Mutating a minibinder against a 2'-5' RNA ligase superfamily protein

The target is a 2'-5' RNA ligase superfamily protein from Actinomycetes, possibly a single domain of it.

Target sequence: MVQSVELLLDDELDDAVRREWQLLFDAGLPSQARHRGASNRPHVTLAVADDFTDLDARIGTLPVPLFPIRLGPLVVFRGRHATLARLVIPSAELLDAHTAVASLVGTARGVRPHTAPGHWTPHVTLARRMTDDELGSAIELLHSEPGILVGETSALRRWDGDGKVEWLVGHAAQNP

Starting binder, 63 residues: MTFREFLRRLLRRLSPIVVAYNVTEEIIDGDGRIIYIAYLYNKNGELPVIVIVDEDDEDDDYY

Folding the sequences together gives this model.
Amino acid sequence: MVQSVELLLDDELDDAVRREWQLLFDAGLPSQARHRGASNRPHVTLAVADDFTDLDARIGTLPVPLFPIRLGPLVVFRGRHATLARLVIPSAELLDAHTAVASLVGTARGVRPHTAPGHWTPHVTLARRMTDDELGSAIELLHSEPGILVGETSALRRWDGDGKVEWLVGHAAQNP
Amino acid sequence: MTFREFLRRLLRRLSPIVVAYNVTEEIIDGDGRIIYIAYLYNKNGELPVIVIVDEDDEDDDYY
């Protein structure tokens, strides 16, 4: 079971990431564009666990972290299959936002170690479940795209993977 | 497939683009599992960074 807290991007950056999703899809490669549904959006996962029982009220008290964000080089996470993503270039604001969320949910059942402070590689996923040949094709396709995509964060989102439900959380830090 | 075999195949696929690479090994968590990190470079130094992590990272996208 999967519960997550995720950072969303402004419309321009969201569109830029979806364009890269589309480039992969049009090339016949794995892509996030293959997923249907309104909840399918570019995002940065801040924390993941099996269960957030009794934590959602506390998550709702977090300020929405609104700051400039930059997506940089392609990164690959390879286990049984490969995941291709853009690295989020770290900033003090990004690391502070991540620490606030990850520390708040750090006692949750099944919290993922790779989302813990100090162990987190911030990224926006482009494609999952790639074979090694597909990965090579994807990098060859995308290496000439812009090296940095720039925008701002726009929202904090809860994802309930059990119920397949998303909702916005937190309050606007600028205008209480 | 070993990390070396994977990297060799990837570099062959990308040979027109990649001019250099570095590899770092890091030991993570519990059972002494190893993460390999490779950095790939083109003539402009602007190629993707490869981060190899075990399958837990594949849980980030659930729908």

The site initially centres on a helical stretch of the target, Asp132 to His143, and nearby Arg78. Every structure and effect described here is computed, not measured. Mutations are always in the binder, and each design is made from the template, the best design so far.

1. Leu14→Arg/Ile17→Asn/Tyr63→Thr. Leu14, in the first helix, rests on target Ile139 and Glu140. Loop residue Ile17 meets target Glu140 and His143, and terminal Tyr63 only grazes the target. Predicted affinity is lower than that of the starting design, which remains the template. No reliable pose emerges, possibly because two hydrophobic contacts turn polar.

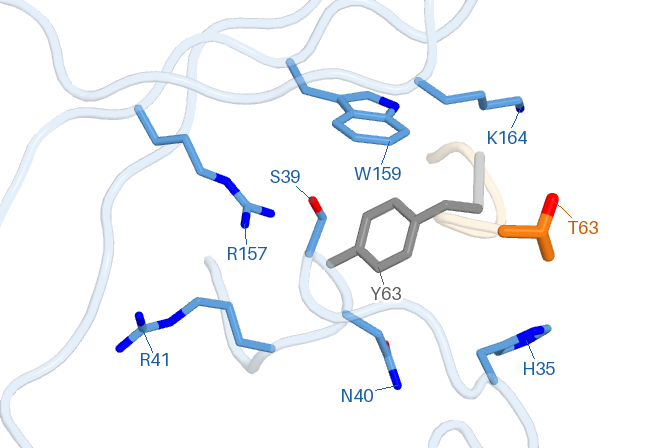
Tyr63→Thr near target His35, Ser39 and Trp159, with the old side chain gray, the new one orange and target residues blue. The close-ups each come from a single predicted structure, whose polar contacts are dashed; the discussion ignores those that don't recur across predictions.

2. Pro16→Ser/Asn44→Asp. Both are loop positions with no lasting target contact. The computed binding call is a large gain, and this design becomes the template. The binder shifts its pose, yet neither new residue holds the target, so their contacts do not explain the gain.

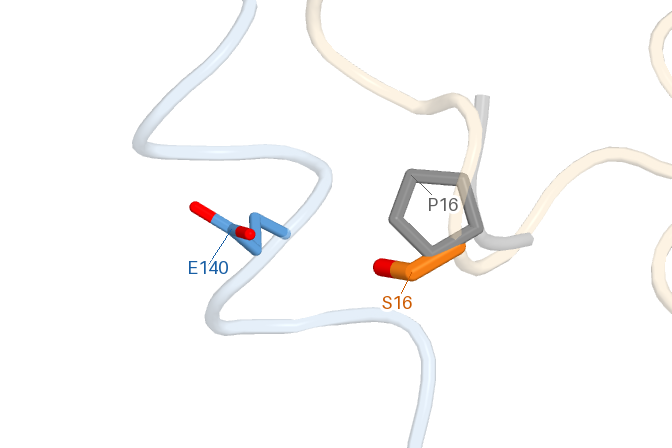
Pro16→Ser near target Glu140.

3. Leu14→Ala/Asp59→Glu/Asp61→Gly. Leu14 lies against target Gly136, Ile139 and Glu140. In the binder's tail, Asp59 brushes target His114 and Asp61 brushes target Arg128. With these mutations, binding is expected to weaken sharply. The binder cannot be placed reliably; alanine may be too small to cover the leucine's patch.

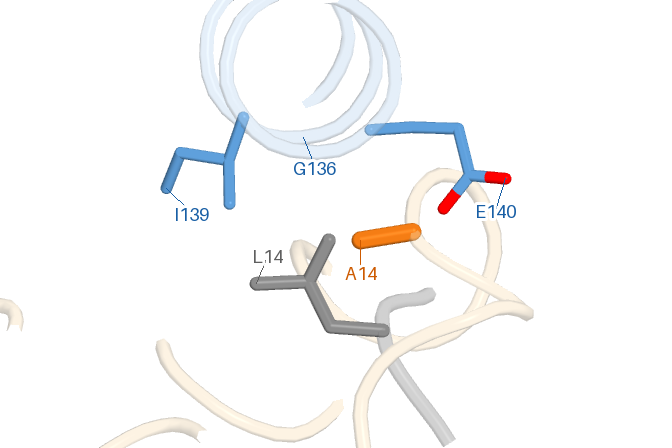
Leu14→Ala with target Gly136, Ile139 and Glu140.

4. Phe6→Trp/Val49→Pro. Helix residue Phe6 touches target Arg78, Asp132 and Leu135, while Val49, in the third strand, touches target Leu74 and Ile139. Predicted affinity shows no real departure from the template, which is kept. In a shifted pose, Trp6 hydrogen-bonds to target Asp132 and Pro49 meets target Pro73. New contacts may offset lost ones.

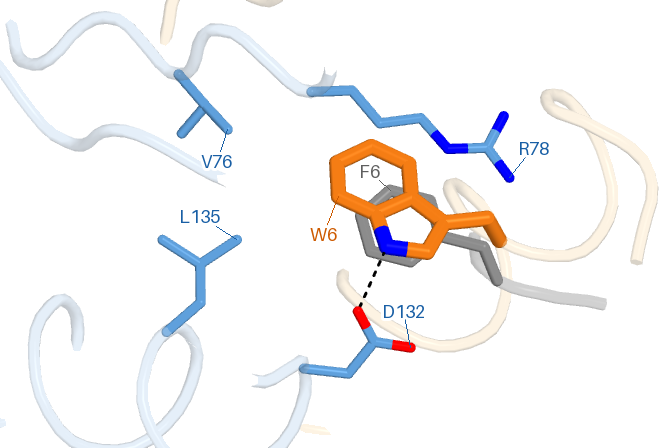
Phe6→Trp with target Val76, Arg78, Asp132 and Leu135.

5. Leu14→Glu/Asp60→Asn/Tyr63→Glu. Leu14 covers target Gly136, Ile139 and Glu140, and Asp60 skims target Arg128 and Arg129. Tyr63 rests on target Phe77 and His114, with a backbone hydrogen bond to target Thr125. As modeled, the mutations greatly impair binding, leaving no dependable pose. A carboxylate beside target Glu140 and the loss of the tail's last aromatic ring are both plausible causes.

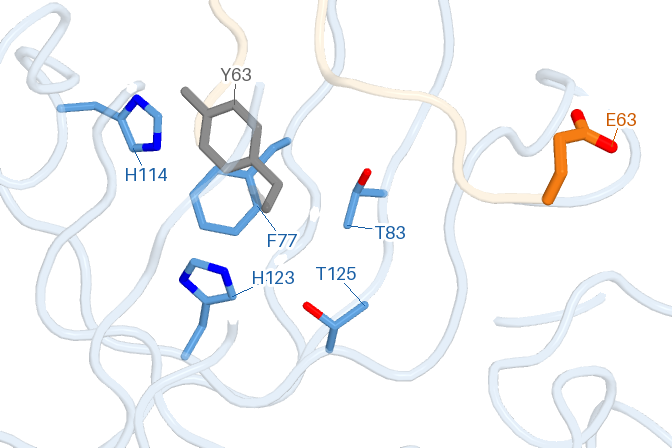
Tyr63→Glu, overlaid on the template's pose, with target Phe77, His114 and Thr125.

6. Arg13→Tyr/Ile17→Arg/Leu47→Val. Helix residue Arg13 forms a salt bridge with target Glu140 and a hydrogen bond with target Ser137. Ile17 touches target Glu140 and His143, and loop residue Leu47 touches target Gly72, Pro73 and Ile148. This variant is predicted to bind far worse. Its placement is uncertain, but tyrosine cannot keep the salt bridge, which may contribute.

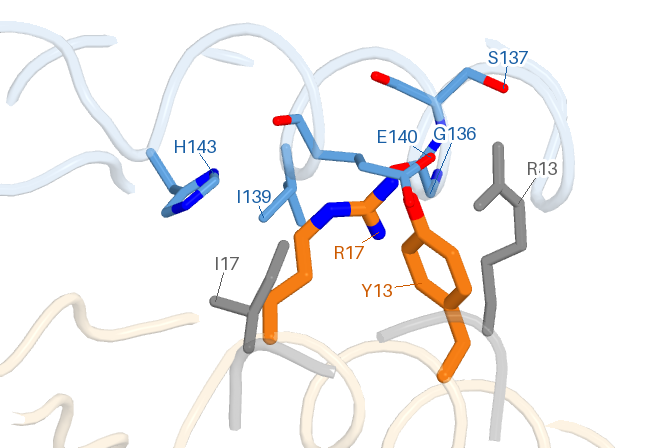
Arg13→Tyr/Ile17→Arg, overlaid on the template's pose, with target Ser137, Glu140 and His143.

7. Ile50→Tyr/Val53→Gln. In the third strand, Ile50 pairs its backbone with target Leu74 and Val76 and touches target Val75; Val53 leans on target Arg78. Modeled affinity is much lower than the template's. Tyr50 keeps the pairing and meets target Pro73, but the pose moves and Gln53 hardly reaches target Arg78. The ring may be too bulky here.

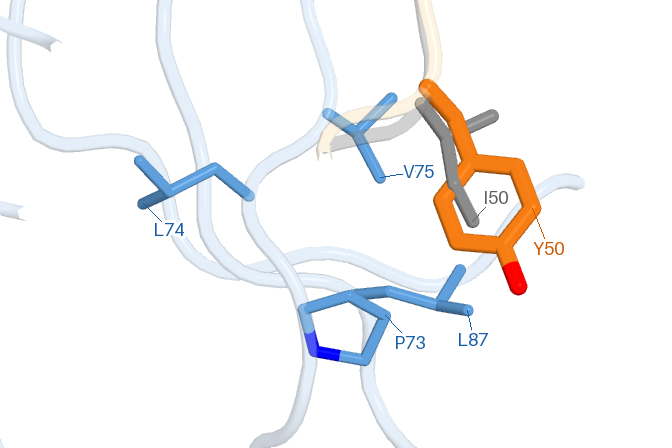
Ile50→Tyr with target Pro73, Leu74, Val75 and Leu87.

8. Ala20→Ser/Ile50→Val/Glu58→Asp. Ala20, in the first strand, has no stable contact, Ile50 pairs with the target strand, and Glu58 grazes target Arg80. The computed call is essentially no change, and the template stays. The binder repositions, with Val50 on target Ile139 and binder Arg9 forming a salt bridge with target Asp132, which may compensate for the pairing lost at position 50.

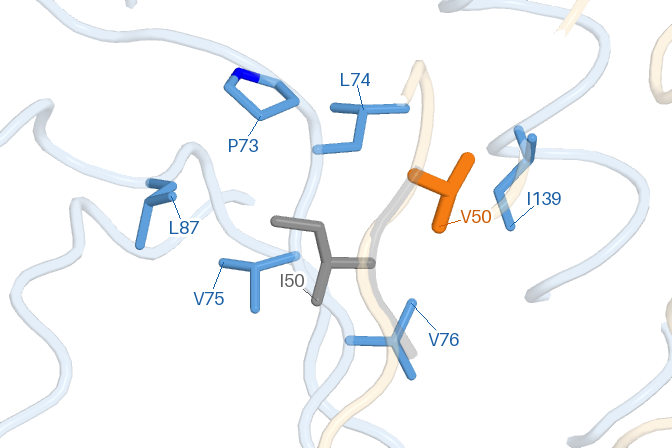
Ile50→Val with target Leu74, Val75, Val76 and Ile139.

9. Phe6→Trp/Pro48→Leu/Asp59→Ser. Phe6 sits on target Arg78, Asp132 and Leu135. Strand residue Pro48 only skims target Pro73 and Leu74, as Asp59 does target His114. Binding is expected to strengthen, and this design becomes the template. Trp6 hydrogen-bonds to target Asp132, Leu48 pairs with target Leu74 and touches target His143, and Ser59 has no steady partner. The pose shifts, and binder Tyr62 settles on target Phe77 and Thr83. Replacing proline supplies a backbone NH that may aid strand pairing, though no mutation is isolated.

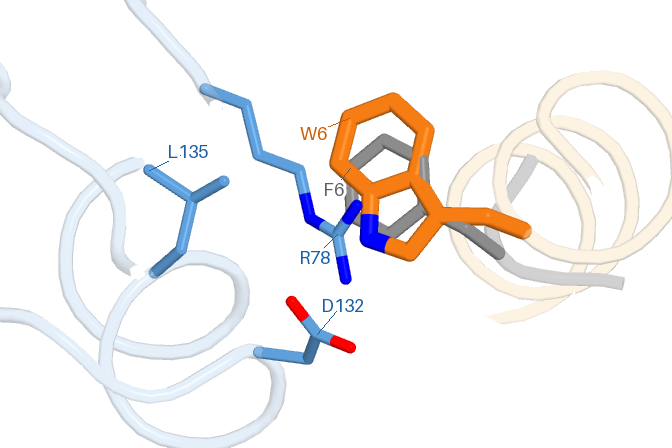
Phe6→Trp with target Arg78, Asp132 and Leu135.

10. Asp31→Leu/Ile34→Thr. Neither loop residue Asp31 nor second-strand Ile34 holds the target. Predicted affinity stays about level, and the template is retained. Leu31 reaches target Pro113 while binder Asp61 loses its hydrogen bond to target His114, perhaps an even trade.

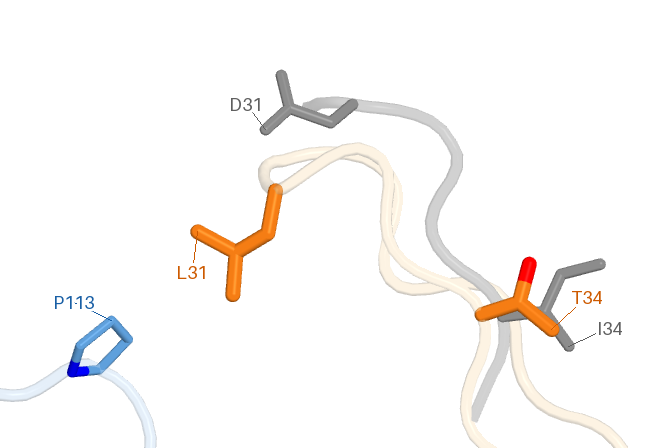
Asp31→Leu/Ile34→Thr near target Pro113, with the template overlaid on the new pose.

11. Leu48→Ser/Ile50→Ser/Asp61→Lys. Leu48 and Ile50 pair with the target strand, and Asp61 forms a salt bridge with target Arg112. In the model, these mutations appear to impair binding. Both serines keep their backbone bonds, but the salt bridge goes, as do the contacts of position 48 with target His143 and of binder Ile52 with target Val75. Backbone pairing alone seems not to make up for those losses.

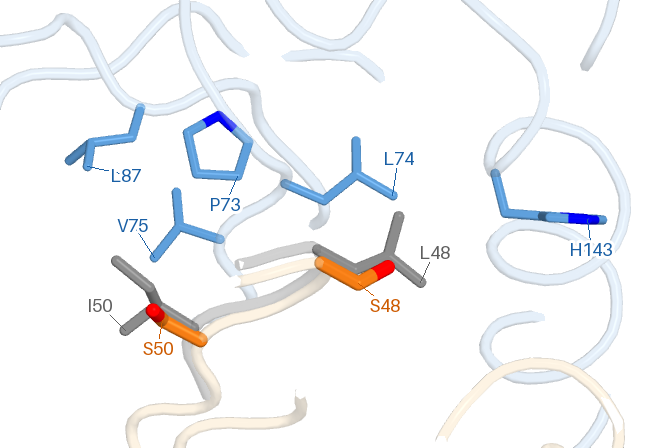
Leu48→Ser/Ile50→Ser with target Leu74, Val75 and His143.

12. Trp6→Asp/Arg13→Gln/Asp54→Trp. Trp6 lies on target Arg78 and Asp132, Arg13 forms salt bridges with target Asp133 and Glu140, and strand residue Asp54 pairs with the backbone of target Arg78. The variant is predicted to bind worse. Asp6 gains a salt bridge to target Arg78 but sits near the like charge of target Asp132. Gln13 loses the bridges and Trp54 the pairing, so any of the three could contribute.

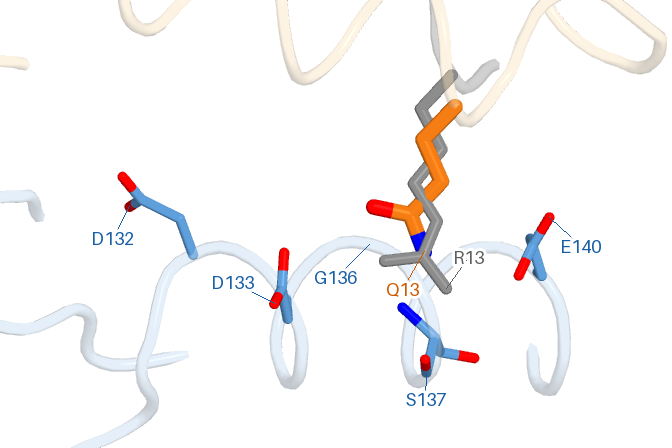
Arg13→Gln with target Asp133, Gly136, Ser137 and Glu140.

13. Asp31→Leu/Asp54→Ile. Asp31 has no regular partner, while Asp54 pairs with target Arg78. Computed affinity seems about the same, so the template stands. Neither new residue engages the target, but binder Val53 meets target Arg78, and binder Glu58 and Asp60 hydrogen-bond to target Arg80. This end of the strand appears adaptable.

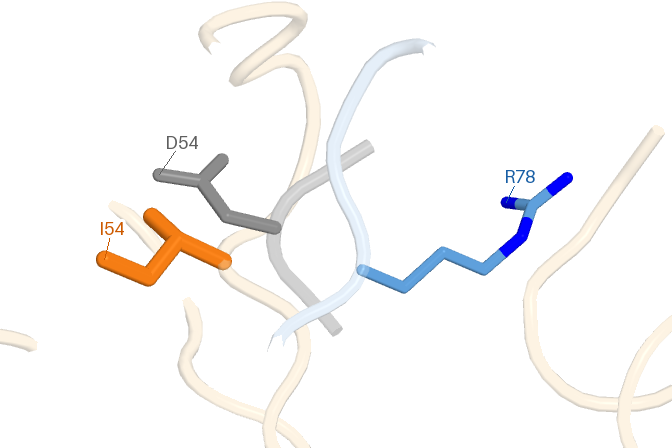
Asp54→Ile beside target Arg78.

14. Trp6→Ser/Leu10→Asn/Asp57→Tyr. Trp6 covers target Arg78 and Asp132, helix residue Leu10 grazes target Gly136, and tail residue Asp57 pairs with the backbone of target Arg80. The predicted binding call is a loss. In an altered pose, Ser6 and Asn10 hydrogen-bond to target Asp132, and Tyr57 meets target Phe77 as binder Tyr62 leaves it. The polar bonds probably fail to replace the tryptophan's packing, though the rearranged tail may also matter.

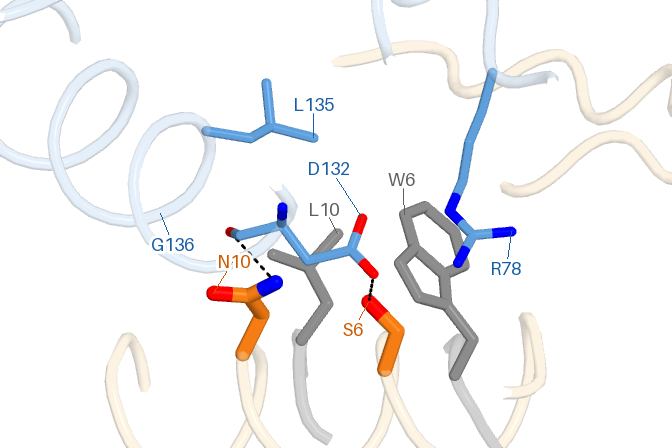
Trp6→Ser/Leu10→Asn with target Arg78, Asp132, Leu135 and Gly136.

15. Trp6→Phe/Leu48→Asp/Ile50→Val. Trp6 hydrogen-bonds to target Asp132, Leu48 touches target His143, and both Leu48 and Ile50 pair with the target strand. Binding is expected to persist roughly unchanged, and the template is kept. Phe6 lies against target Arg78, Asp132 and Leu135, and the pairing survives. Neither the indole's hydrogen bond nor the leucine side chain seems essential.

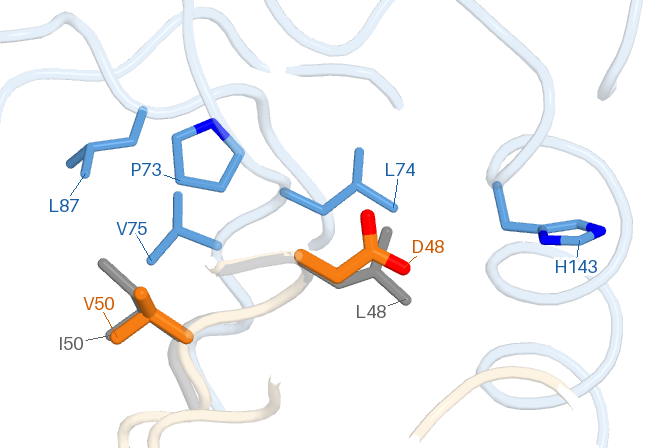
Leu48→Asp/Ile50→Val with target Leu74, Val75 and His143.

16. Asp31→Leu/Glu58→Asp. Asp31 makes no lasting contact, and Glu58 forms a salt bridge with target Arg80. Modeled affinity hardly departs from the template, which stays. Neither replacement holds the target, suggesting that this bridge is dispensable.

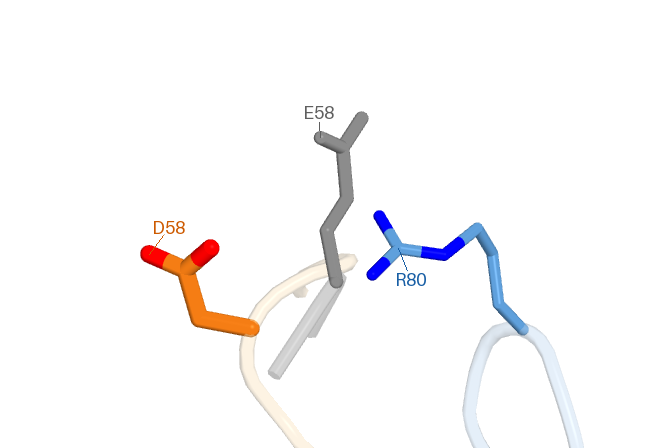
Glu58→Asp near target Arg80.

17. Trp6→Phe/Asp44→Asn/Leu47→Pro. Trp6 meets target Arg78 and Asp132, Asp44 has no steady partner, and Leu47 touches target Pro73. The mutations appear to leave modeled binding unaffected and are not carried forward. Phe6 and Pro47 cover much the same surfaces as before, which probably suffices. The tolerated return of Asn44 hints that Ser16 matters more in design 2, although the background differs.

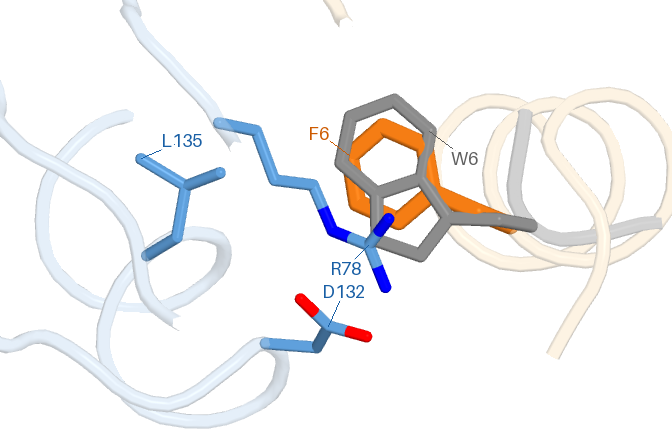
Trp6→Phe with target Arg78, Asp132 and Leu135.

18. Ile17→Thr/Ile50→Trp/Glu58→Trp. Ile17 touches target Glu140 and His143, Ile50 pairs with target Leu74 and Val76, and Glu58 bridges to target Arg80. This variant is computed to bind far worse. Thr17 leaves target Glu140 and Trp58 has no stable contact. Trp50 keeps its pairing and adds target Val75, Leu87 and Thr121, so more contacts need not mean a better design. As in design 7, a large ring may strain the fit.

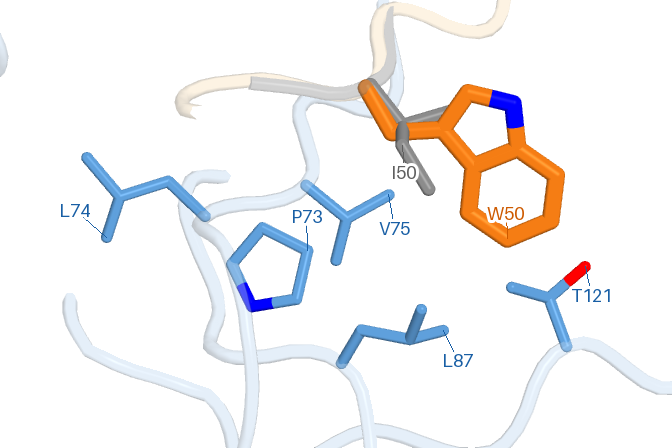
Ile50→Trp with target Val75, Leu87 and Thr121.

19. Trp6→Ser/Arg13→Asn/Asp60→Glu. Trp6 rests on target Arg78 and Asp132, Arg13 bridges to target Asp133 and Glu140, and Asp60 bridges to target Arg129. Predicted affinity is lower than the template's. Glu60 keeps its bridge, while Ser6 only hydrogen-bonds to target Arg78 and Asp132, and Asn13 to target Asp133. The helix's lost ring and positive charge are the likely costs.

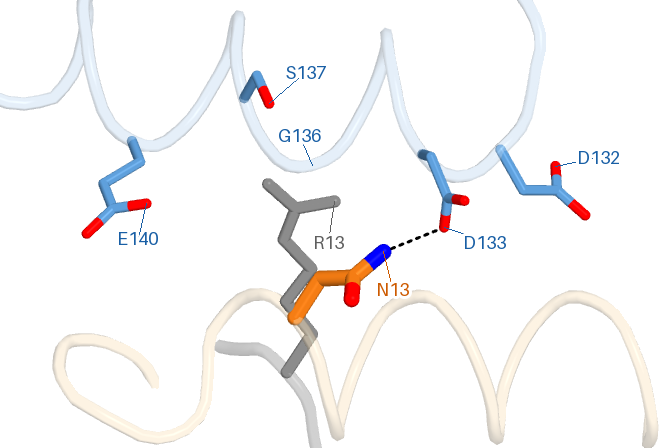
Arg13→Asn with target Asp133, Ser137 and Glu140.

The best design is design 9, which carries Phe6→Trp/Pro16→Ser/Asn44→Asp/Pro48→Leu/Asp59→Ser. It is predicted to bind far better than the start, with a confidently modeled interface.

Final sequence: MTFREWLRRLLRRLSSIVVAYNVTEEIIDGDGRIIYIAYLYNKDGELLVIVIVDEDDESDDYY

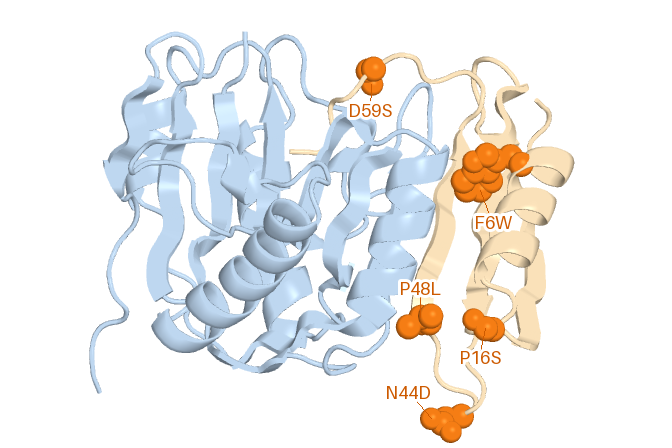
The final complex, with the target pale blue, the binder pale orange and side chains that differ from the start as orange spheres.

The predictions favor a binder that engages this target with a helix, a strand and a tail. On the helix and its following loop, they favor Phe or Trp at position 6 against target Arg78 and Asp132, Arg13 facing target Asp133 and Glu140, and hydrophobic Leu14 and Ile17 over target Ile139, Glu140 and His143. Binder Ser16 is worth keeping, though its role is unexplained.

Binder positions 48 to 54 pair through the backbone with target Leu74, Val76 and Arg78. Ile or Val suits position 50, and binder Ile52 covers target Val75, Phe77 and Thr121, while positions 48 and 54 accept either an acidic or an aliphatic side chain. In the tail, Tyr62 lies on target Phe77, Thr83 and His114, and Asp60 and Asp61 meet target Arg129 and Arg112.

The predictions disfavor small polar residues at binder position 6, replacement of Arg13 or Leu14, polar or charged residues at 17, and large aromatics or serine at 50. Each caution is an inference from designs carrying several mutations at once.